The target is an anti-sigma factor antagonist from Deferribacterales.

Target sequence: MWEYKNEGGITTVITPPKSINYDTLEDFRKLVRELAESGCVKAVINMNRTIYIDSSGLGTLVKAAADLRHSGGDLRLAAVSPGITDILRITSLHKVLKVYKDTESALKSYG

Starting nanobody (VHH), numbered sequentially along the chain: DVQLVESGGGLVQPGGSLRLSCAASGRTSDVVMTGWFRQAPGKEREFVVAIGLSNRTEDAVSLEGRFTISRDNAKNTVYLQINSLRPEDTAVYYCASAERYTVGRRITPSSFDYWGQGTLVTVSS

Backbone model:
């Protein structure tokens, strides 16, 4: 299940489930749509509890980042495990998705 | 901290309508969800309706169609419109807000961090 909280009025910290897979991605898409519509378009994904992500999850994160960028924001990753970091490198998605050591660093990146 | 103050309760005739207000103050920029609950005498507090960061809403299925939530962001105020009032709608109505929410989880009182004092709605028989 996807948890979220707002930080400082315009940034949102989102905490994914342990595994990001097809079964939970519709809830995430609904959340991204809500963020875009509400103007809370600066998001941080706190990956500290996430140990698995499949190709549909990666594609959904990329699309969410693009959608939020079109609305004047972004989607940035924090606390990504070494295994998932390797996947981002192998797929070249580290060139598309901004990754930070922790949630604090990612939040500070927005200003 | 967030402070919530409900208003608009009172005595109404069956079939009438009433609009309740929930004025929010304090650190309201961190709120991600605001909802209405009600508690009839001798019963547990039950979920009525909630509104998230956008204008999208979540309703209690058992109350279909008579309860509408809306928001005025300029006033930091959330409203509950109650139509076609019935004696069984007599209850204390509570406004609640949350700074954290889990998508897909059932909405319960434990989902909310801040609560108003409540406003009494009495529907005459």
């Amino acid at each position: 299940m996807w948890e979220y909280k707002n930080e400082g009025g315009i940034t949102t910290v989102i905490t994914p489930p342990k595994s990001i897979n097809y079964d939970t991605l519709e809830d995430f898409r609904k959340l991204v749509r809500e963020l875009a519509e509400s103007g809370c378009v600066k998001a941080v994904i706190n990956m500290n509890r996430t140990i698995y992500i499949d190709s549909s999850g990666l594609g959904t994160l990329v699309k969410a980042a693009a959608d939020l960028r079109h609305s004047g924001g972004d989607l940035r990753l924090a606390a990504v495990s070494p295994g998932i970091t390797d996947i981002l490198r192998i797929t070249s998605l580290h060139k598309v998705l901004k990754v930070y050591k922790d949630t604090e660093s990612a939040l500070k990146s927005y200003g | 901290d967030v402070q919530l103050v409900e208003s608009g309760g009172g005595l109404v005739q069956p079939g009438g309508s009433l609009r309740l207000s929930c004025a929010a103050s304090g650190r309201t920029s961190d709120v991600v969800m605001t909802g209405w609950f009600r508690q009839a005498p001798g019963k547990e507090r039950e979920f009525v309706v909630a509104i998230g960061l956008s204008n999208r809403t979540e309703d209690a299925v058992s109350l279909e169609g008579r309860f509408t939530i809306s928001r005025d962001n300029a006033k930091n105020t959330v409203y509950l419109q109650i139509n076609s009032l019935r004696p069984e709608d007599t209850a204390v109505y509570y406004c609640a807000s949350a700074e954290r929410y889990t998508v897909g989880r059932r909405i319960t009182p434990s989902s909310f961090d801040y609560w108003g004092q409540g406003t009494l709605v009495t529907v005459s028989s």

Every structure and every change in binding here comes from prediction, not measurement.

## Step 1: G52N/R56G

G52N/R56G is predicted to be very damaging relative to the starting design, which remains the template, the best design so far. In the binder's CDR2, G52 only grazes target E34, while R56 lies against target R33 and forms a salt bridge with E37. The mutant cannot be placed reliably. Losing the bridge is a plausible cause, though either mutation could be responsible.

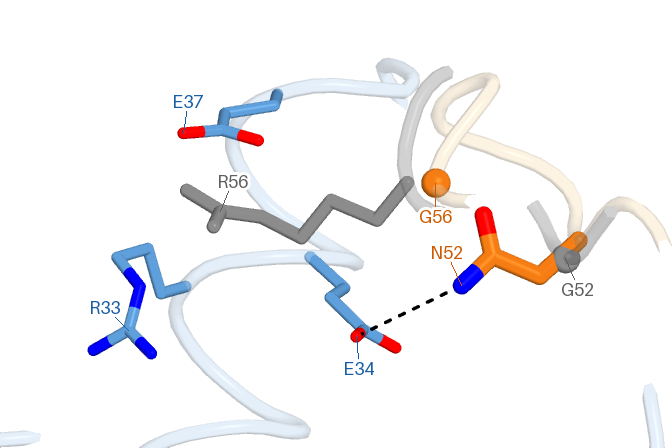
G52N/R56G near target R33, E34 and E37, with old side chains in gray, new ones in orange and target residues in blue. Here and below, any dashes link polar atoms that lie close in one sampled model; the text goes by what most predictions agree on, which may be fewer bonds.

## Step 2: L53I

L53I scores far below the template. Binder L53 rests against target Y4 and E34, with a backbone hydrogen bond to E34. Isoleucine yields no dependable binding mode. It is similarly hydrophobic, so its branching next to the backbone may be what CDR2 cannot accommodate.

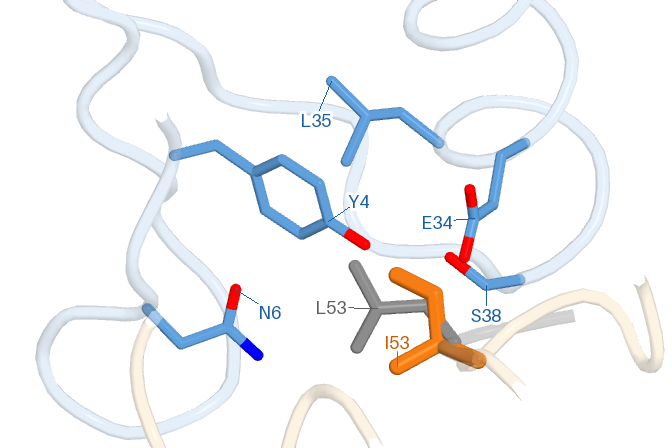
L53I with target Y4, N6, E34, L35 and S38.

## Step 3: Y101V

Y101V comes out ahead in the prediction and becomes the template. At this CDR3 position, both tyrosine and valine pack against target Y4 and share a backbone-to-backbone hydrogen bond with it, so the contacts do not explain the gain. Y4 lies in a strand, and valine's preference for an extended backbone may suit the pairing.

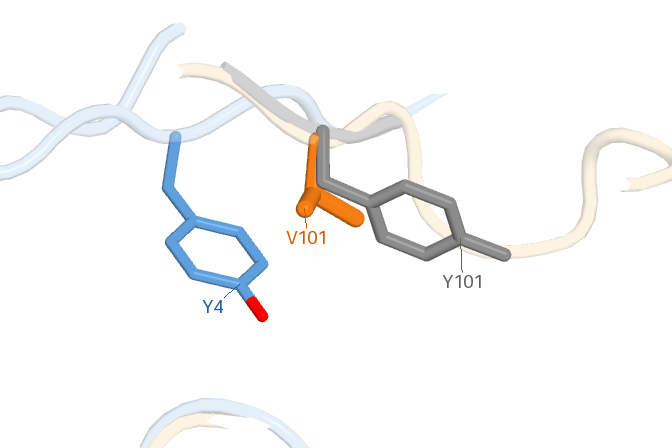
Y101V beside target Y4.

## Step 4: S54R

With S54R, the modelled interaction gets much weaker. Binder S54 in CDR2 sits against E34 on a target helix and makes a backbone hydrogen bond to it. Arginine might seem a good partner for glutamate, but no convincing complex emerges, perhaps because the long side chain does not fit so close to the helix.

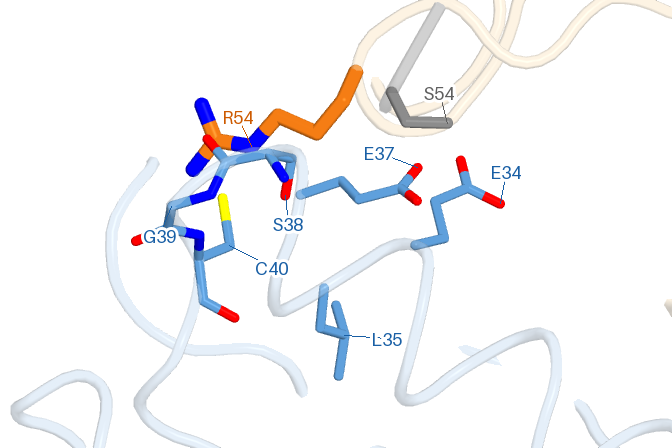
S54R laid onto the template's pose, near target E34, E37, S38 and C40.

## Step 5: S54A/V103A

S54A/V103A is predicted to destabilize the complex severely. In the template, S54 contacts target E34, while V103 in CDR3 pairs with the backbone of target W2 and packs against W2, Y4 and D27. The mutant's placement is uncertain. It lacks both a hydroxyl and some hydrophobic bulk, and either loss could matter.

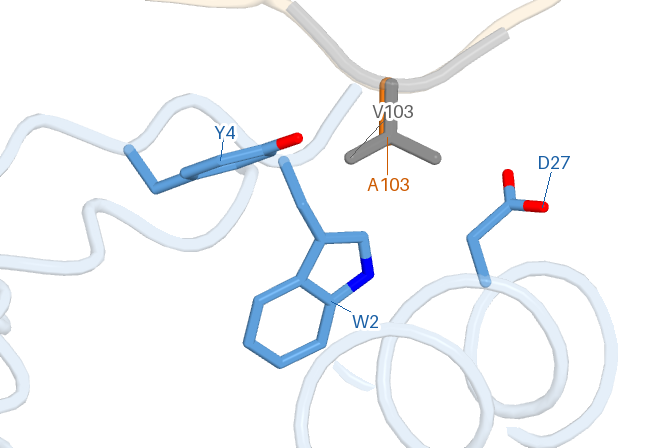
V103A with target W2, Y4 and D27.

## Step 6: R100L/T102E

R100L/T102E falls far behind in the prediction. In CDR3, R100 lies along target E3 and K5, whereas leucine hardly reaches them. Glutamate at 102 keeps threonine's contact with target M1 but brings a negative charge up to E3. Binder S54 also loses its backbone hydrogen bond to target E34. Reduced packing and charge repulsion may both contribute.

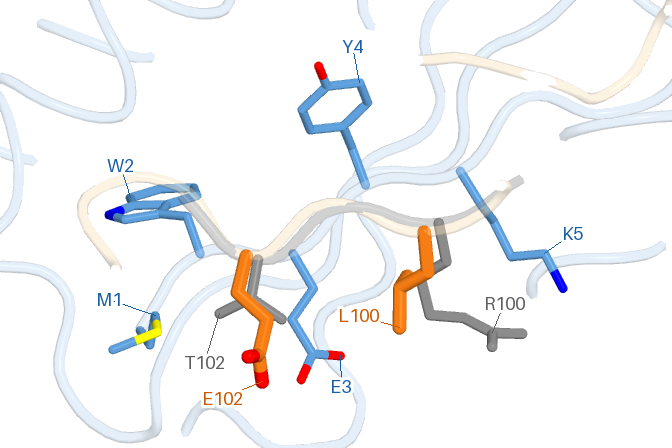
R100L/T102E alongside target residues M1 to K5.

## Step 7: R100P

The prediction for R100P is strongly damaging, with no trustworthy bound structure. The mutation removes the arginine that meets target E3 and K5. Proline also restricts the backbone, which could disturb the pairing of neighbouring binder V101 with target Y4.

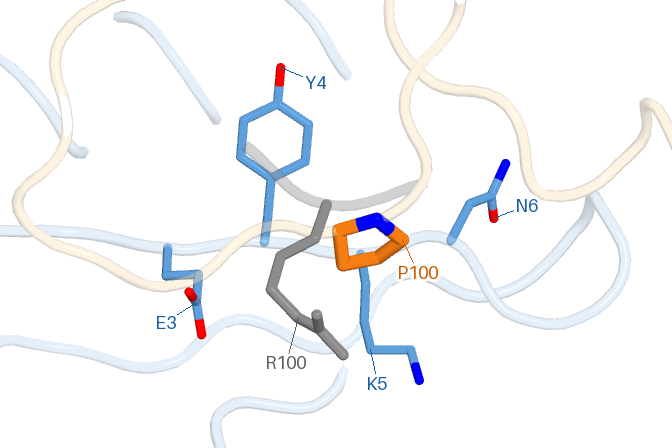
R100P superimposed on the template's pose, beside target E3, Y4, K5 and N6.

## Step 8: S54N

S54N scores far below the template. Asparagine is polar like the serine that sits against target E34, yet the binder finds no clear position. Polarity alone appears insufficient here, and serine's small size or particular geometry may be needed.

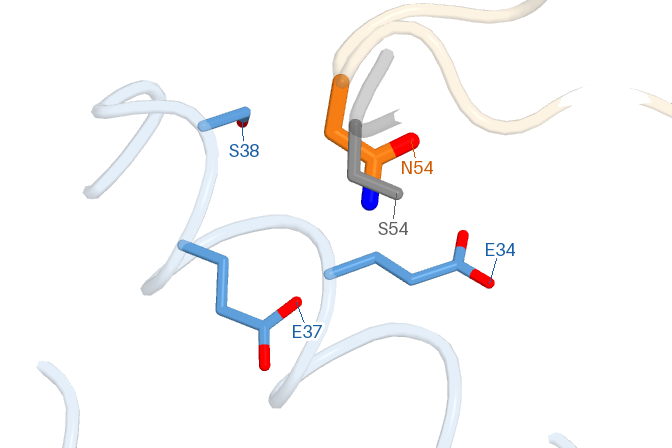
S54N near target E34, E37 and S38.

## Step 9: D30M/V103I

D30M/V103I is predicted to be tolerated, about level with the template, and is not carried forward. In CDR1, methionine gives up the hydrogen bond from D30 to the backbone of target G8 and only skims N6 to G8. Isoleucine at 103 keeps valine's contacts and also reaches target L31. The mutations may each be neutral, or their effects may cancel.

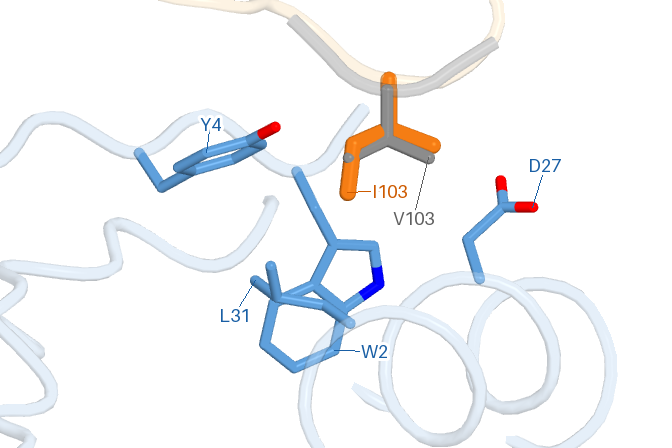
V103I with target W2, Y4, D27 and L31.

## Step 10: L53Q/R56E

L53Q/R56E makes the modelled interaction far weaker. L53 contacts target E34 and R56 bridges to target E37 in the template, but the mutant has no reliable contacts to compare. A negative charge beside these glutamates is probably unfavorable, although the glutamine may share the blame.

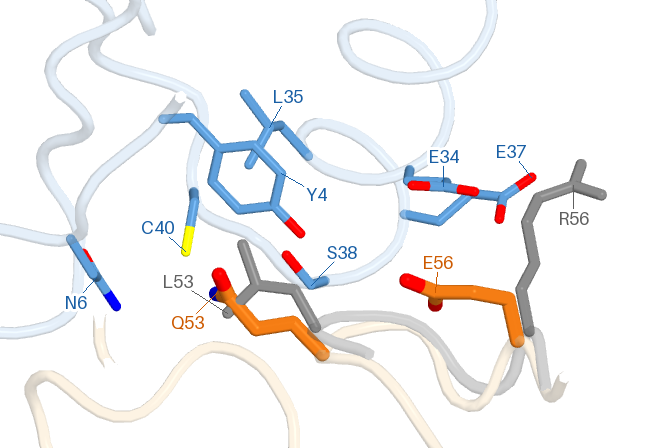
L53Q/R56E near target Y4, E34, E37 and S38.

## Step 11: V101I/V103W

A large destabilization is predicted for V101I/V103W. The two valines hold CDR3 against the backbone of target Y4 and W2, and the mutant does not dock convincingly. Since isoleucine fits at 103 in step 9, the much larger tryptophan is a likely suspect, but V101I is not tested alone.

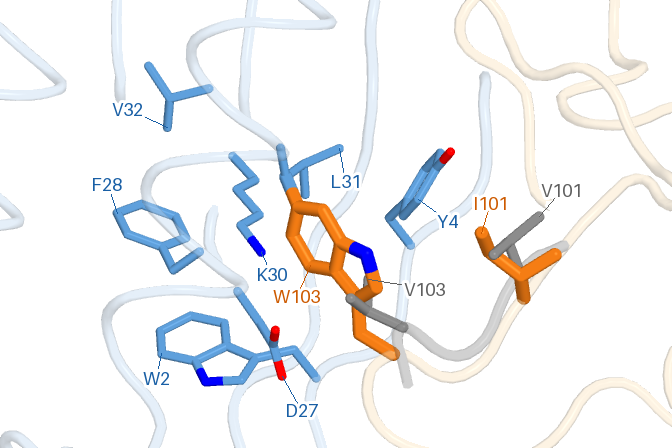
V101I/V103W among target W2, Y4, D27, F28 and L31.

## Step 12: D30S/T34N

D30S/T34N is predicted to be highly advantageous, and both CDR1 mutations enter the template. Serine at 30 loses the hydrogen bond to target G8 and only brushes N6, while binder position 34 has no persistent target contact before or after. Elsewhere, binder S29 loses its backbone hydrogen bond to target N6, and V103 gains packing against target L31. These contacts do not readily explain so large a gain, which may reflect an indirect change in how the loops sit.

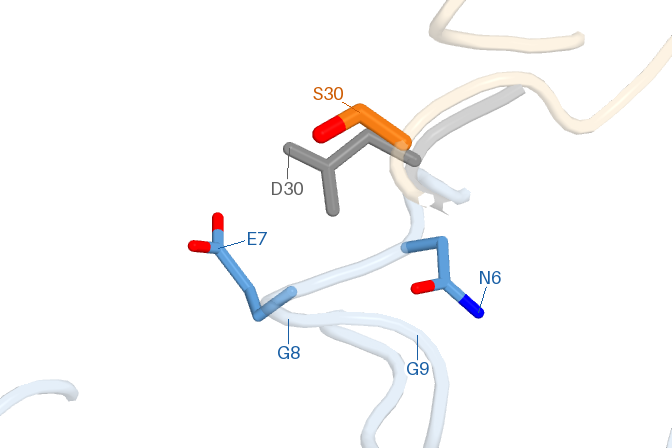
D30S beside target N6, E7, G8 and G9.

## Step 13: R56Y

R56Y comes out far behind the new template in the prediction, and its binding mode is unresolved. Tyrosine removes a positive charge near target R33, but cannot replace the salt bridge to E37. This single mutation suggests that arginine's charge pairing outweighs the nearby repulsion, consistent with steps 1 and 10.

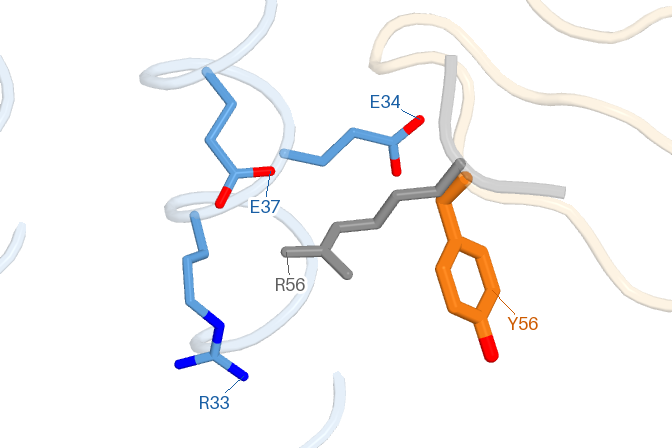
R56Y with target R33, E34 and E37.

## Step 14: G52F/L53R

G52F/L53R is predicted to stabilize the complex and becomes the template. F52 makes only glancing contact with target Y4 and E34. Where L53 lies against target E34 and S38, R53 packs against S38 and C40 and hydrogen bonds to the backbone of G9.

Binder R56 now forms a salt bridge with target E34 and leaves the like-charged R33. Binder E99 gains a backbone pairing with target N6, while S54 stops packing against E34. The gain may come from this wider rearrangement and cannot be assigned to either mutation alone.

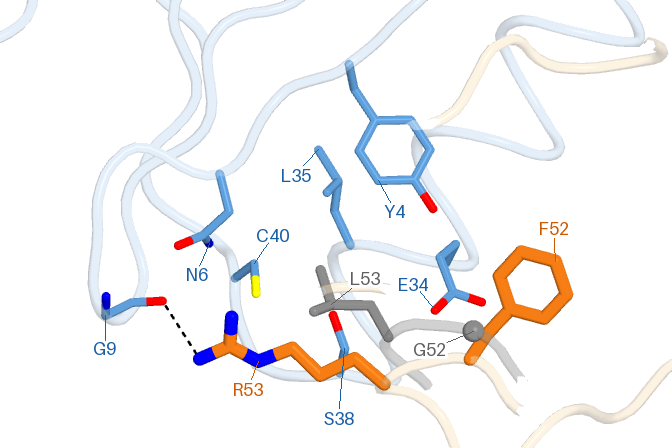
G52F/L53R with target Y4, G9, E34, S38 and C40.

## Step 15: S30H/F52R

S30H/F52R leaves predicted binding about the same, so the template stays. Two marginal contacts become closer, with H30 against target E7 and G8, and R52 against target E34. However, binder R56 switches its salt bridge from E34 back to E37 and again approaches target R33, which may offset the added packing.

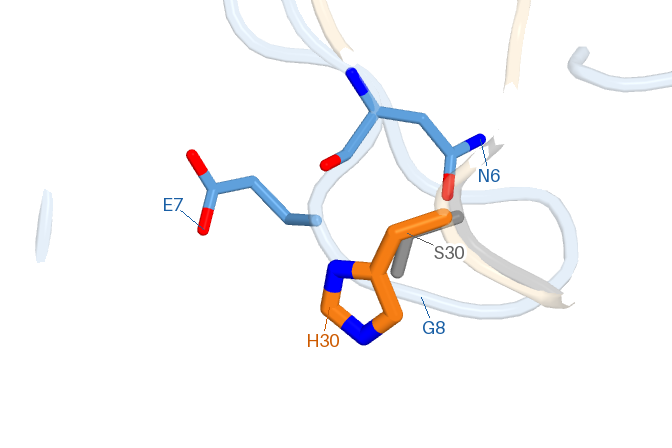
S30H next to target N6, E7 and G8.

## Step 16: S54L/R100K

S54L/R100K scores far below the template. Leucine packs broadly against target Y4, E34, L35, S38 and C40, but loses serine's hydrogen bonds to E34. Lysine keeps arginine's contact with target K5 and adds a salt bridge to E3. Meanwhile, binder R53 moves from target S38 and C40 to N6, and E99 loses its backbone pairing with N6. The added contacts apparently cannot compensate for the disrupted hydrogen bonds.

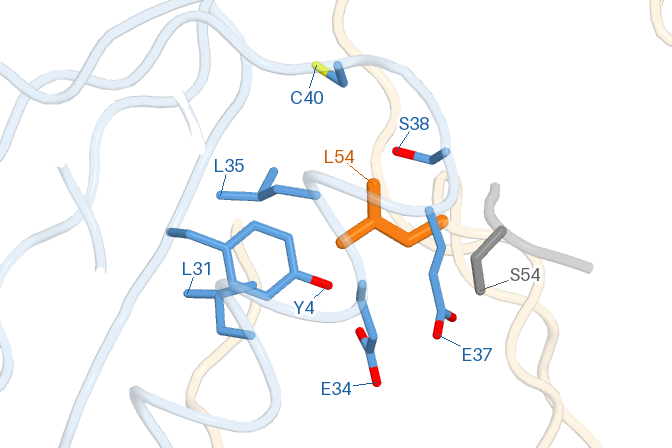
S54L among target Y4, E34, L35, S38 and C40.

## The resulting design

The best design is the template from step 14, carrying D30S/T34N/G52F/L53R/Y101V. It is predicted to bind far better than the start, with a confidently modelled interface.

Final sequence: DVQLVESGGGLVQPGGSLRLSCAASGRTSSVVMNGWFRQAPGKEREFVVAIFRSNRTEDAVSLEGRFTISRDNAKNTVYLQINSLRPEDTAVYYCASAERVTVGRRITPSSFDYWGQGTLVTVSS

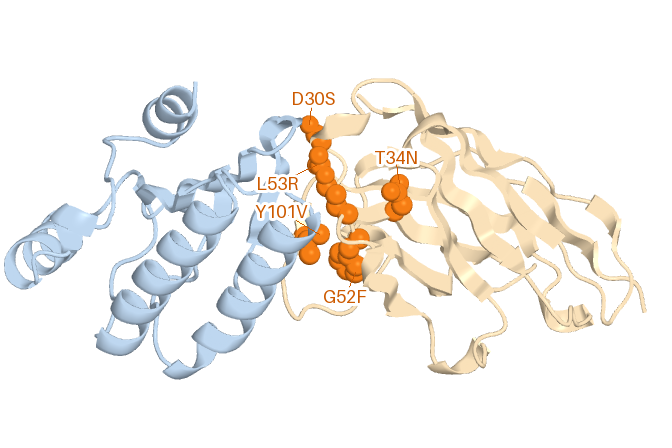
The whole final complex, with the target in pale blue, the binder in pale orange and side chains that differ from the start as orange spheres.

## What this target wants from a binder

The predictions favor a CDR3 that runs along the target's N-terminal segment, with binder E99, V101 and V103 pairing backbone to backbone with target N6, Y4 and W2. Valine is preferred over tyrosine at 101. Position 103 appears to suit a medium aliphatic side chain that reaches target L31. R100 and T102 are best retained, by target K5 and E3 respectively.

Against the target helix, the predictions favor serine at binder 54 for hydrogen bonding to E34, and arginine at 56 for a salt bridge to E34 or E37. Binder F52 with R53 is favored as a pair, as is S30 with N34, despite the latter pair's minimal target contact.

The mutations to avoid are proline at 100, isoleucine at 53, larger residues at 54 and replacement of R56. Glutamate at 102 and alanine or tryptophan at 103 are also suspect, though seen only in double mutants.